User: An arginine on a target loop, touched by aspartates and an asparagine of my minibinder, marks this site on a sugar phosphate isomerase/epimerase from Acidobacteriota. What surrounds it?

Target: MLTRRSLLAAAAAAPLVAANRAKIRIGVMDGVVGKRSDPASVELASRAGAEGLQVTLGRQSSDGHLVLANAALQGQFLANSKQYKLPLVATYIDILHASCLKSDPQAVKWGVEGIDITRRLDAKILMLVFFGNCALTARAEMDAVVGPLKELCREAEKAHITLGFENTIPADDDLRILDQVGSPALKIWYDIGNATNQYKVDPAQEIRQLGRERICQLHFKDKGYLGEGDVNVKAALAALNDIRYEGYVTLETNAPSKDVEEDLRRNVKYLRRLL

Starting binder: MLIIIDGDDYYELERDEDSPDPQRYHLLDLNINEFVGEVNVKIEGDLIKVDFDNDGTYDKTFDRKTGDEIK

This is the structural model for those sequences.
Amino acid sequence: MLTRRSLLAAAAAAPLVAANRAKIRIGVMDGVVGKRSDPASVELASRAGAEGLQVTLGRQSSDGHLVLANAALQGQFLANSKQYKLPLVATYIDILHASCLKSDPQAVKWGVEGIDITRRLDAKILMLVFFGNCALTARAEMDAVVGPLKELCREAEKAHITLGFENTIPADDDLRILDQVGSPALKIWYDIGNATNQYKVDPAQEIRQLGRERICQLHFKDKGYLGEGDVNVKAALAALNDIRYEGYVTLETNAPSKDVEEDLRRNVKYLRRLL
Amino acid sequence: MLIIIDGDDYYELERDEDSPDPQRYHLLDLNINEFVGEVNVKIEGDLIKVDFDNDGTYDKTFDRKTGDEIK
């Protein structure tokens, strides 16, 4: 880029070298707008300036399926997505907080249903979660999820869905598990807040270590408003620029004032100003 | 570790080891993986009773095995 036209002065090349190497759009989780698993979240997210929505699949309903397995509900999400021009960019399978992939055979069945729902919503990524009682805190637990992840990846490959691995383990462990699973469908869903506050590592370092080929999407959060807690949001964005990330950064932010819409708009504006 | 499911909210209850009150727990919101407050918890066999608003009354009861609310 410095030499893109040898006729240009080197001093003029700096602005073109500073051009955004990452291509980032701002997503938001439906829960952040206060409307988890609810098609009303689409309008609210659009109003706040978001460019995509992550849809929560919901817990088991009385018929033994995930809430978002309901075809009428899927249709409402799709209709609202079209109406408000807000893509459904990913899903989140929240029942895995209670049904751990490391230990519960039912979790694979939920994951398979989640893959089909994600495909029907025309989303590309199903985010899997490993927190609390379901966290991977020992090598044996990390080993225990490889089989279930391989099984889910076989289904995800058929459906052309990426599985986002969101967790609280260091990048070295992520890399080992990705290698053991050996599927292009498994990628990292990287949460800069978990890195900073839970396992206490530099998100920028891990983003560079993982690279664009291993990161399918990110959650951005901080304690309080973005940029006002301990998370170095600017350094994380610089790392995404260095790896030439293309995709969404999805807000998993709080509402410190308890005005959900205003606080979301504030966080969207903060992040957009840095892009 | 104790999990409770209150509607769409998944919480993990973590004993507050710094509190002299044996019923004092931190409330971890698993949807966002953040601590969101403290609650008093009474465990009676297979029941988890939670005082969410810290007013001395247990507001809701959950099944210890499943985390589901018992109404």
């Amino acid at each position: 880029m410095l030499t893109r036209r040898s006729l240009l002065a080197a001093a003029a090349a700096a602005p073109l070298v500073a051009a955004n190497r990452a291509k980032i759009r701002i997503g938001v989780m439906d829960g952040v707008v206060g409307k988890r698993s609810d098609p009303a979240s689409v309008e609210l997210a659009s109003r706040a300036g978001a460019e995509g929505l992550q849809v929560t699949l919901g817990r088991q309903s009385s018929d033994g399926h995930l809430v978002l397995a309901n075809a009428a509900l899927q249709g409402q999400f799709l209709a609202n997505s079209k109406q408000y021009k807000l893509p459904l960019v990913a899903t989140y399978i929240d029942i895995l907080h209670a049904s751990c992939l490391k230990s519960d055979p039912q979790a694979v069945k939920w994951g398979v249903e989640g893959i089909d729902i994600t495909r029907r919503l025309d989303a590309k990524i199903l985010m899997l979660v490993f927190f609390g009682n379901c966290a991977l805190t020992a090598r044996a637990e990390m080993d225990a999820v490889v089989g279930p992840l391989k099984e889910l990846c076989r289904e995800a490959e058929k459906a052309h869905i990426t599985l986002g691995f969101e967790n609280t383990i260091p990048a070295d462990d992520d890399l080992r598990i990705l290698d053991q699973v050996g599927s292009p469908a498994l990628k990292i869903w990287y949460d800069i807040g978990n890195a900073t506050n839970q396992y206490k590592v530099d998100p920028a370092q891990e983003i560079r270590q993982l690279g664009r080929e291993r990161i399918c999407q990110l959650h951005f959060k901080d304690k309080g408003y973005l940029g006002e807690g301990d998370v170095n949001v600017k350094a994380a964005l610089a790392a995404l620029n260095d790896i030439r990330y293309e995709g969404y950064v999805t807000l998993e932010t709080n509402a410190p004032s308890k005005d959900v819409e205003e606080d979301l708009r504030r966080n969207v504006k903060y992040l957009r100003r840095l892009l | 570790m104790l999990i409770i499911i209150d509607g769409d909210d998944y919480y993990e209850l973590e004993r507050d080891e710094d509190s002299p009150d044996p019923q004092r727990y931190h409330l971890l919101d698993l949807n966002i993986n953040e601590f969101v407050g403290e609650v008093n918890v009474k465990i009676e066999g297979d029941l988890i009773k939670v005082d969410f608003d810290n007013d001395g009354t247990y507001d809701k009861t959950f099944d210890r095995k499943t985390g589901d609310e018992i109404k």

Model: That is Arg36. The site also offers basic Arg59 and Lys221, and the rings of Tyr92, His97 and Phe131. All structures and outcomes here are computed, so experiments might disagree. Each step makes swaps in the baseline, the best binder so far.

User: Suppose Asp8Asn + Leu30Thr + Ile32Tyr is present. Is this a poorer binder?

Model: Yes, a far poorer one, as predicted. In the baseline, binder Asp8 touches target Arg36, Leu30 rests against target His97 and Phe131, and Ile32 meets target Glu252. The variant has no reliable placement, so the cause is unresolved.

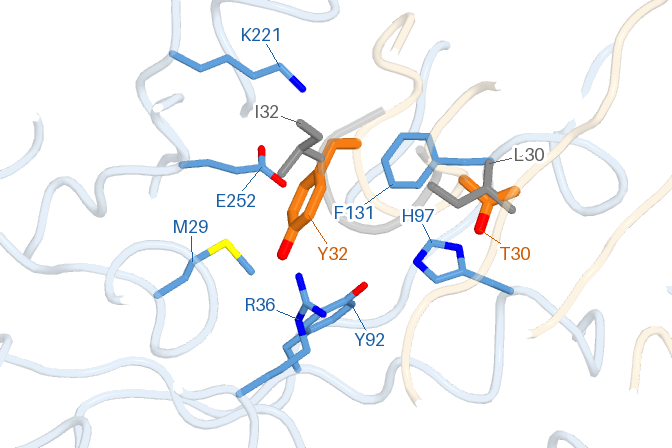
Ile32Tyr and Leu30Thr are overlaid on the earlier pose, old side chains gray and new orange, with target His97, Phe131 and Glu252 in blue. Each close-up shows one of several predicted models, with close polar atoms joined by dashes; the text counts only contacts that most of the models share.

User: Briefly, what is the expected effect of Met1Ser + Ile3Asn + Asn31Leu?

Model: It is expected to diminish binding greatly. Leucine cannot reproduce binder Asn31's side-chain hydrogen bond to target Tyr92, and the other swaps remove hydrophobic surface beside target Asn133 and Ala98. Any of these might matter, but no dependable complex emerges.

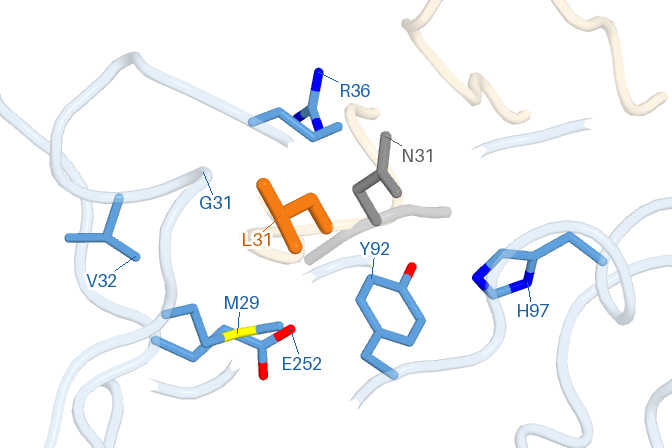
Asn31Leu is shown with target Arg36 and Tyr92.

User: Does Ile3Met + Asn31Gln + Glu34Met improve complementarity?

Model: No, predicted binding worsens. The longer Gln31 hydrogen-bonds to target Arg36 instead of Tyr92, while the methionines keep the contacts with target Ala98 and Lys221. Binder Tyr10 also loses touch with target Ile95.

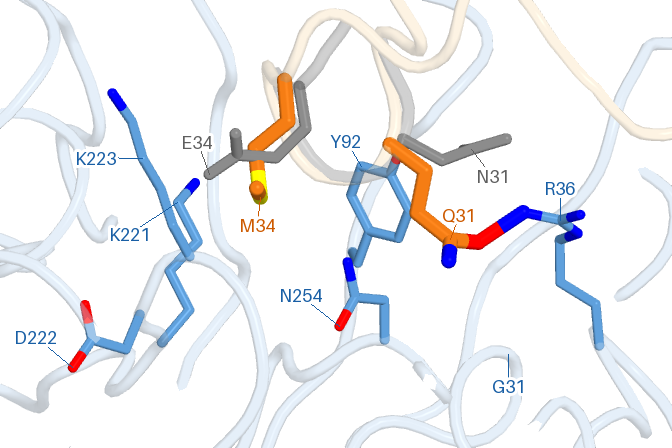
Asn31Gln and Glu34Met appear with target Arg36, Tyr92 and Lys221.

User: Does binding get worse or better with Ile3Leu + Asn31His + Ile32Met?

Model: Better, the prediction says, and this becomes the baseline. Binder His31 stays against target Arg36 and Tyr92, has a backbone hydrogen bond with the latter, and gains a hydrogen bond to target Asp94, a natural partner for an imidazole. Met32 keeps its predecessor's contacts and reaches target Thr253, while Leu3 still covers target Ala98. Binder Gly7 gains a backbone hydrogen bond to target Arg59, and binder Met1 leaves target Asn133. No swap can take sole credit.

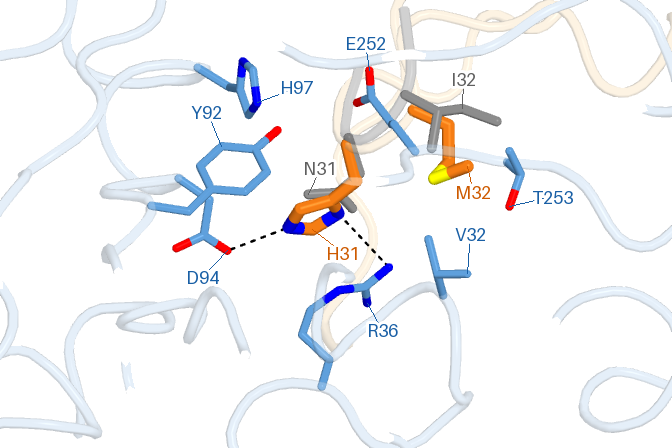
Asn31His and Ile32Met are shown with target Tyr92, Asp94, Glu252 and Thr253.

User: What do you anticipate from Leu3Val + Tyr10Arg + Glu34Asn?

Model: A steep predicted decline, with no trustworthy pose. Tyr10, on the binder's second strand, lies against target Arg59, Asp94, His97 and Ala98. Losing its ring and adding positive charge near Arg59 plausibly hurts, though the other swaps may contribute.

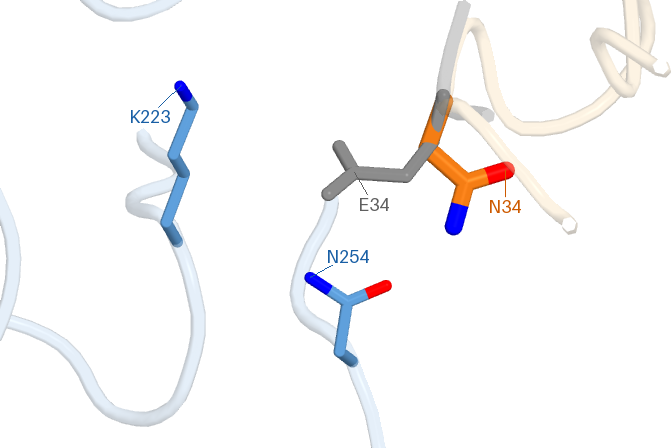
Glu34Asn is overlaid on the earlier pose beside target Lys223 and Asn254.

User: Suppose the binder carries Leu3Met + Leu30Val + Glu34Val. Is it poorer?

Model: Yes, much poorer in the prediction, and its placement is uncertain. Shorter, branched valine may fill the space of loop residue Leu30 poorly beside target His97 and Phe131. Binder Glu34 only grazes the target in this baseline.

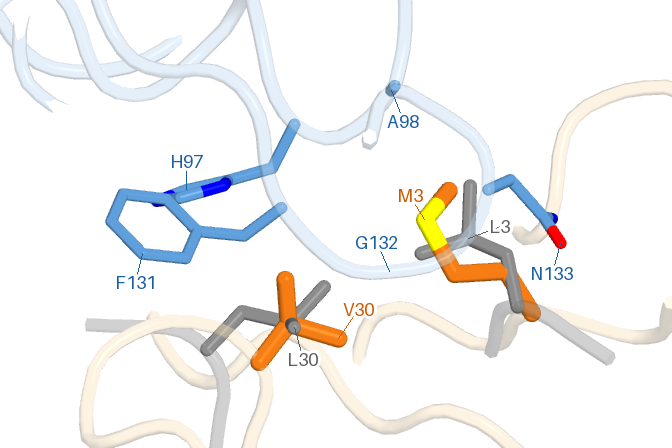
Leu30Val and Leu3Met appear with target His97, Ala98 and Phe131.

User: In short, what should His31Phe + Met32Leu + Glu34Gln do?

Model: It is expected to weaken binding sharply. Phenylalanine keeps a ring but cannot hydrogen-bond to target Asp94, and leucine lacks methionine's reach toward target Thr253. Without a credible pose, these remain inferences.

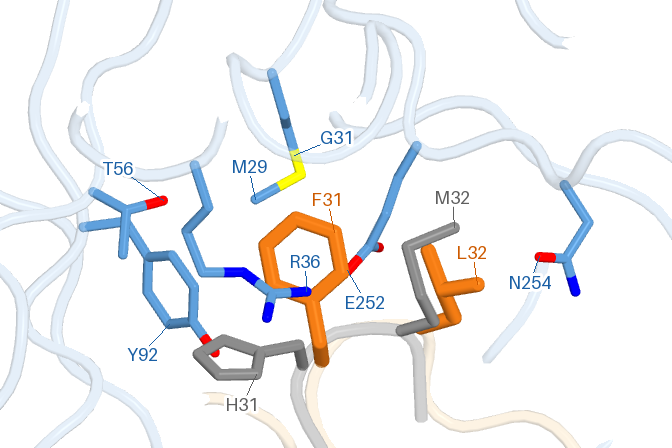
His31Phe and Met32Leu are shown with target Arg36, Tyr92 and Glu252.

User: Does Met1Gly improve the fit at the interface?

Model: Yes, predicted binding improves, and the swap joins the baseline. The binder's first residue trades contact with target Gly132 for a backbone hydrogen bond to target Asn133. Glycine's small size and flexibility may let the terminus approach that loop. Binder Asn33's hydrogen bond with target Gln198 also switches to a backbone one.

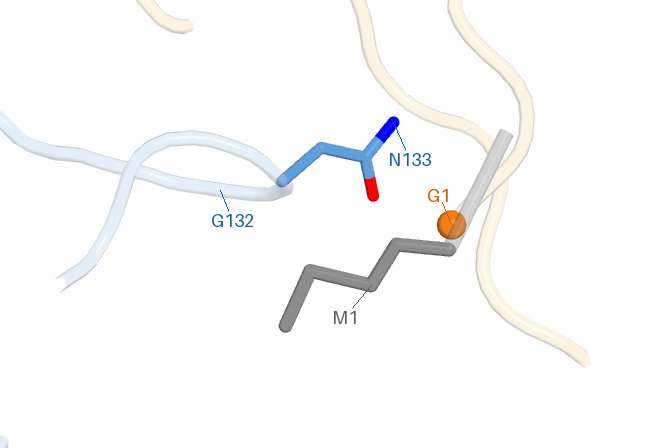
Met1Gly appears with target Gly132 and Asn133.

User: Is binding worse or better with Leu3Asp + Tyr10His + Leu30Met?

Model: Far worse, by prediction, with no settled binding position. Aspartate brings charge to a nonpolar contact with target Ala98, and histidine offers the target's helix a smaller ring than tyrosine. Neither effect is separable from the change at Leu30.

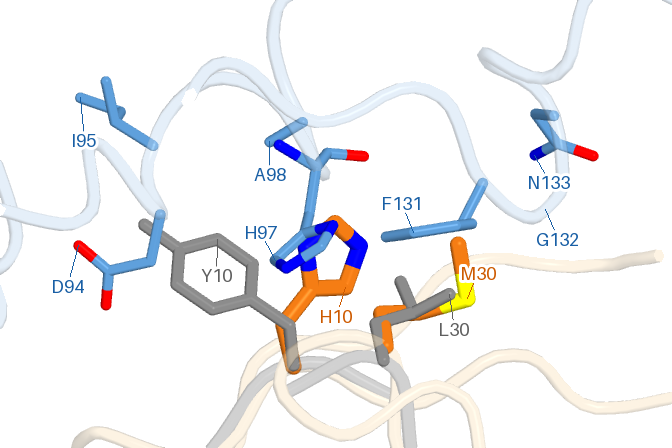
Tyr10His and Leu30Met are overlaid on the earlier pose near target Asp94, His97 and Phe131.

User: What would you anticipate with Asp8Asn + Leu28Gln + Leu30Val?

Model: A large decline in modelled binding. Binder Asp8's salt bridge with target Arg36 gives way to a backbone hydrogen bond, Val30 lacks the backbone bond to target His97, and Gln28 loses a faint contact with target Gly132. Binder His31 also stops resting on target Arg36 and Asp94, suggesting that its loop loosens.

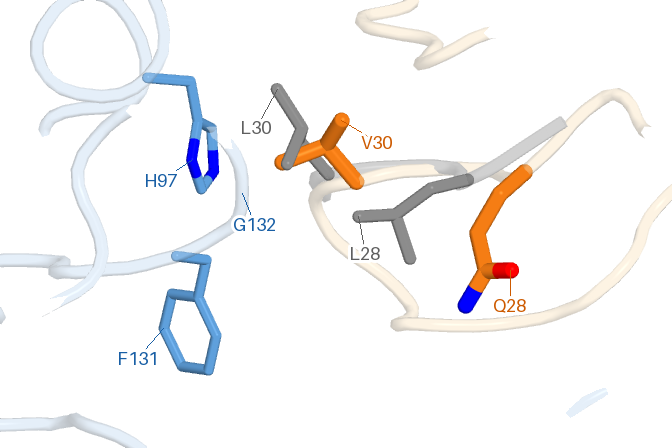
Leu30Val and Leu28Gln are shown with target His97, Phe131 and Gly132.

User: Suppose Leu3Phe + Asp8Gln + Glu34Thr is present. Does binding suffer?

Model: Yes, severely, as computed. Phe3 adds contact with target His97, but the salt bridge to target Arg36 and the hydrogen bond to target Asn254 disappear. Those polar losses may outweigh the added contact, or the ring itself may fit badly.

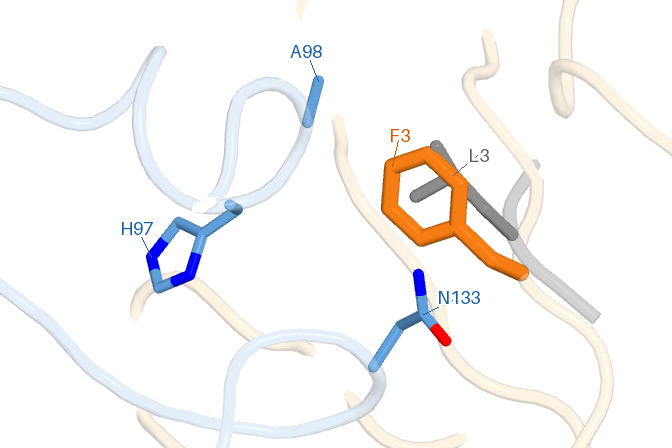
Leu3Phe appears with target His97 and Ala98.

User: What is the expected effect of Glu12Ile?

Model: It is expected to diminish binding greatly, leaving no reliable pose. Glu12, on the binder's second strand, touches target Gly132 and hydrogen-bonds to both the backbone and side chain of target Asn133. Isoleucine's side chain can make neither bond, which probably explains the cost of this lone swap.

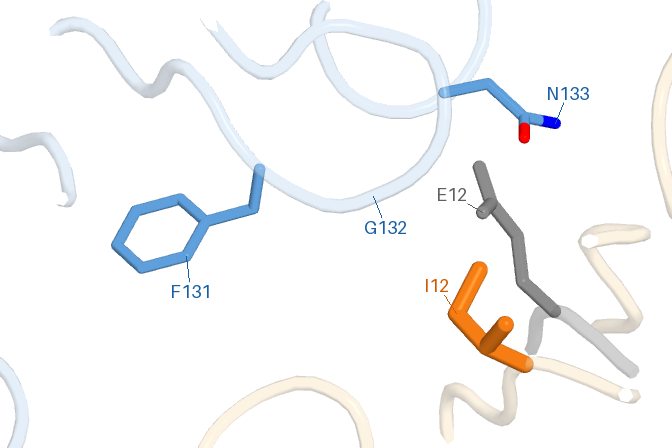
Glu12Ile is shown with target Phe131, Gly132 and Asn133.

User: Does Tyr10Leu + Glu12Ile + Glu34Gly improve complementarity?

Model: No, predicted binding is far worse, and the complex is uncertain. Glu12Ile is damaging alone, so any further cost of losing binder Tyr10's ring or the bond to target Asn254 is hidden.

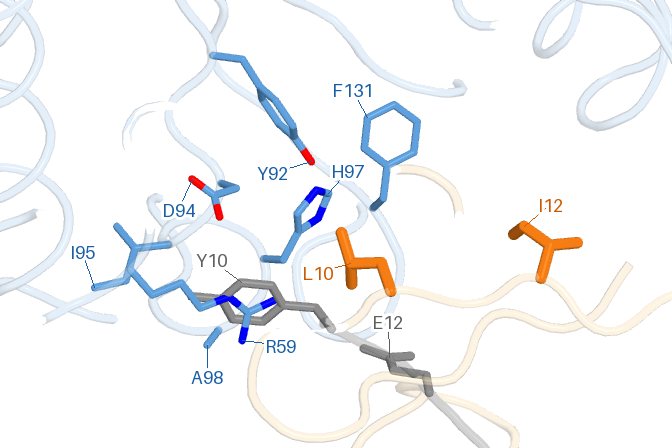
Tyr10Leu and Glu12Ile appear with target Arg59, His97 and Phe131.

User: Does Leu3Met make binding worse or better?

Model: Worse, according to the prediction. Both side chains reach target Ala98 from the binder's first strand, and binder Asn33 merely changes how it bonds to target Gln198. The contacts do not explain the drop.

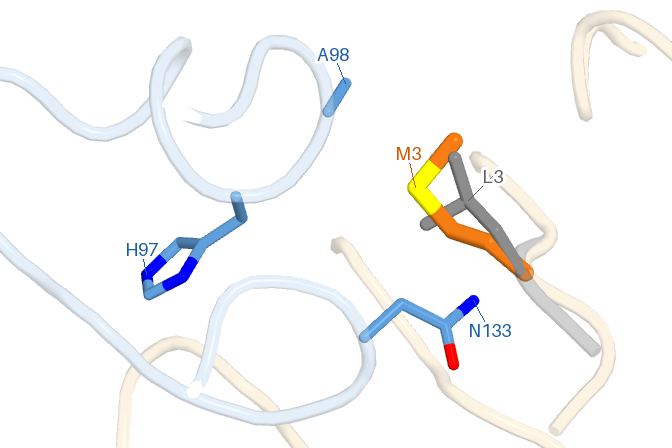
Leu3Met is shown with target His97, Ala98 and Asn133.

User: What outcome do you anticipate for Asp8Ser + Tyr10Gln + Glu34Leu?

Model: A large predicted decline, without a convincing pose. The swaps remove the charge facing target Arg36, the ring against the target's helix and the hydrogen-bond partner of target Asn254. Each could contribute.

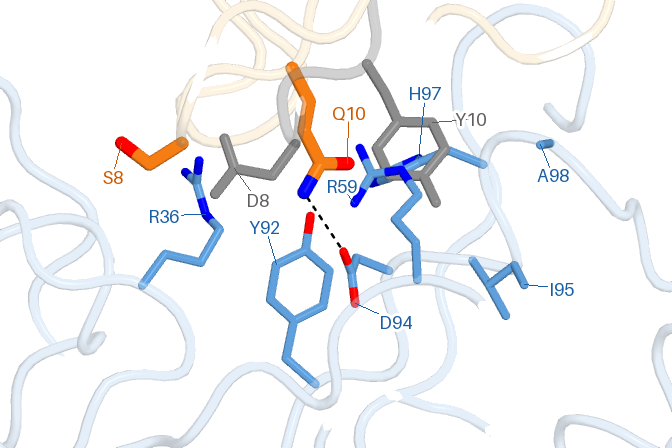
Tyr10Gln and Asp8Ser appear with target Arg36, Arg59 and His97.

User: Which design comes out best?

Model: The one carrying Met1Gly + Ile3Leu + Asn31His + Ile32Met, predicted to bind far better than the start.

Its sequence: GLLIIDGDDYYELERDEDSPDPQRYHLLDLHMNEFVGEVNVKIEGDLIKVDFDNDGTYDKTFDRKTGDEIK

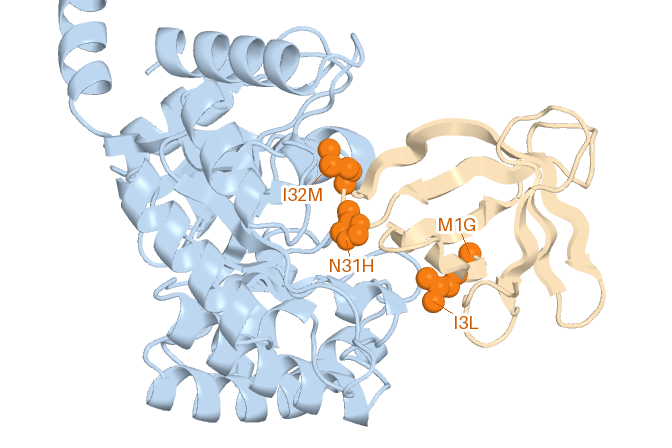
The final complex shows the target in pale blue and the binder in pale orange, with changed side chains as orange spheres.

User: What does this target want from a binder?

Model: The predictions favor acids facing the target's arginines: binder Asp8 and Asp9 at Arg36, and binder Asp68 at Arg59. They favor aromatic Tyr10 and aliphatic Leu3 and Leu30 against the target patch of His97, Ala98 and Phe131. In the binder's loop, polar His31 suits target Tyr92 and Asp94, and flexible Met32 suits target Glu252, though both arrive in a combined step. Binder Asn33 and Glu34 supply hydrogen bonds to target Asn194, Gln198 and Asn254.

Single swaps give the clearest predicted preferences: glycine over methionine at binder position 1, leucine over methionine at 3, and glutamate over isoleucine at 12. With less certainty about each part, the combined steps argue against neutralizing Asp8, replacing Tyr10 or Leu30, or putting a nonpolar side chain at position 31.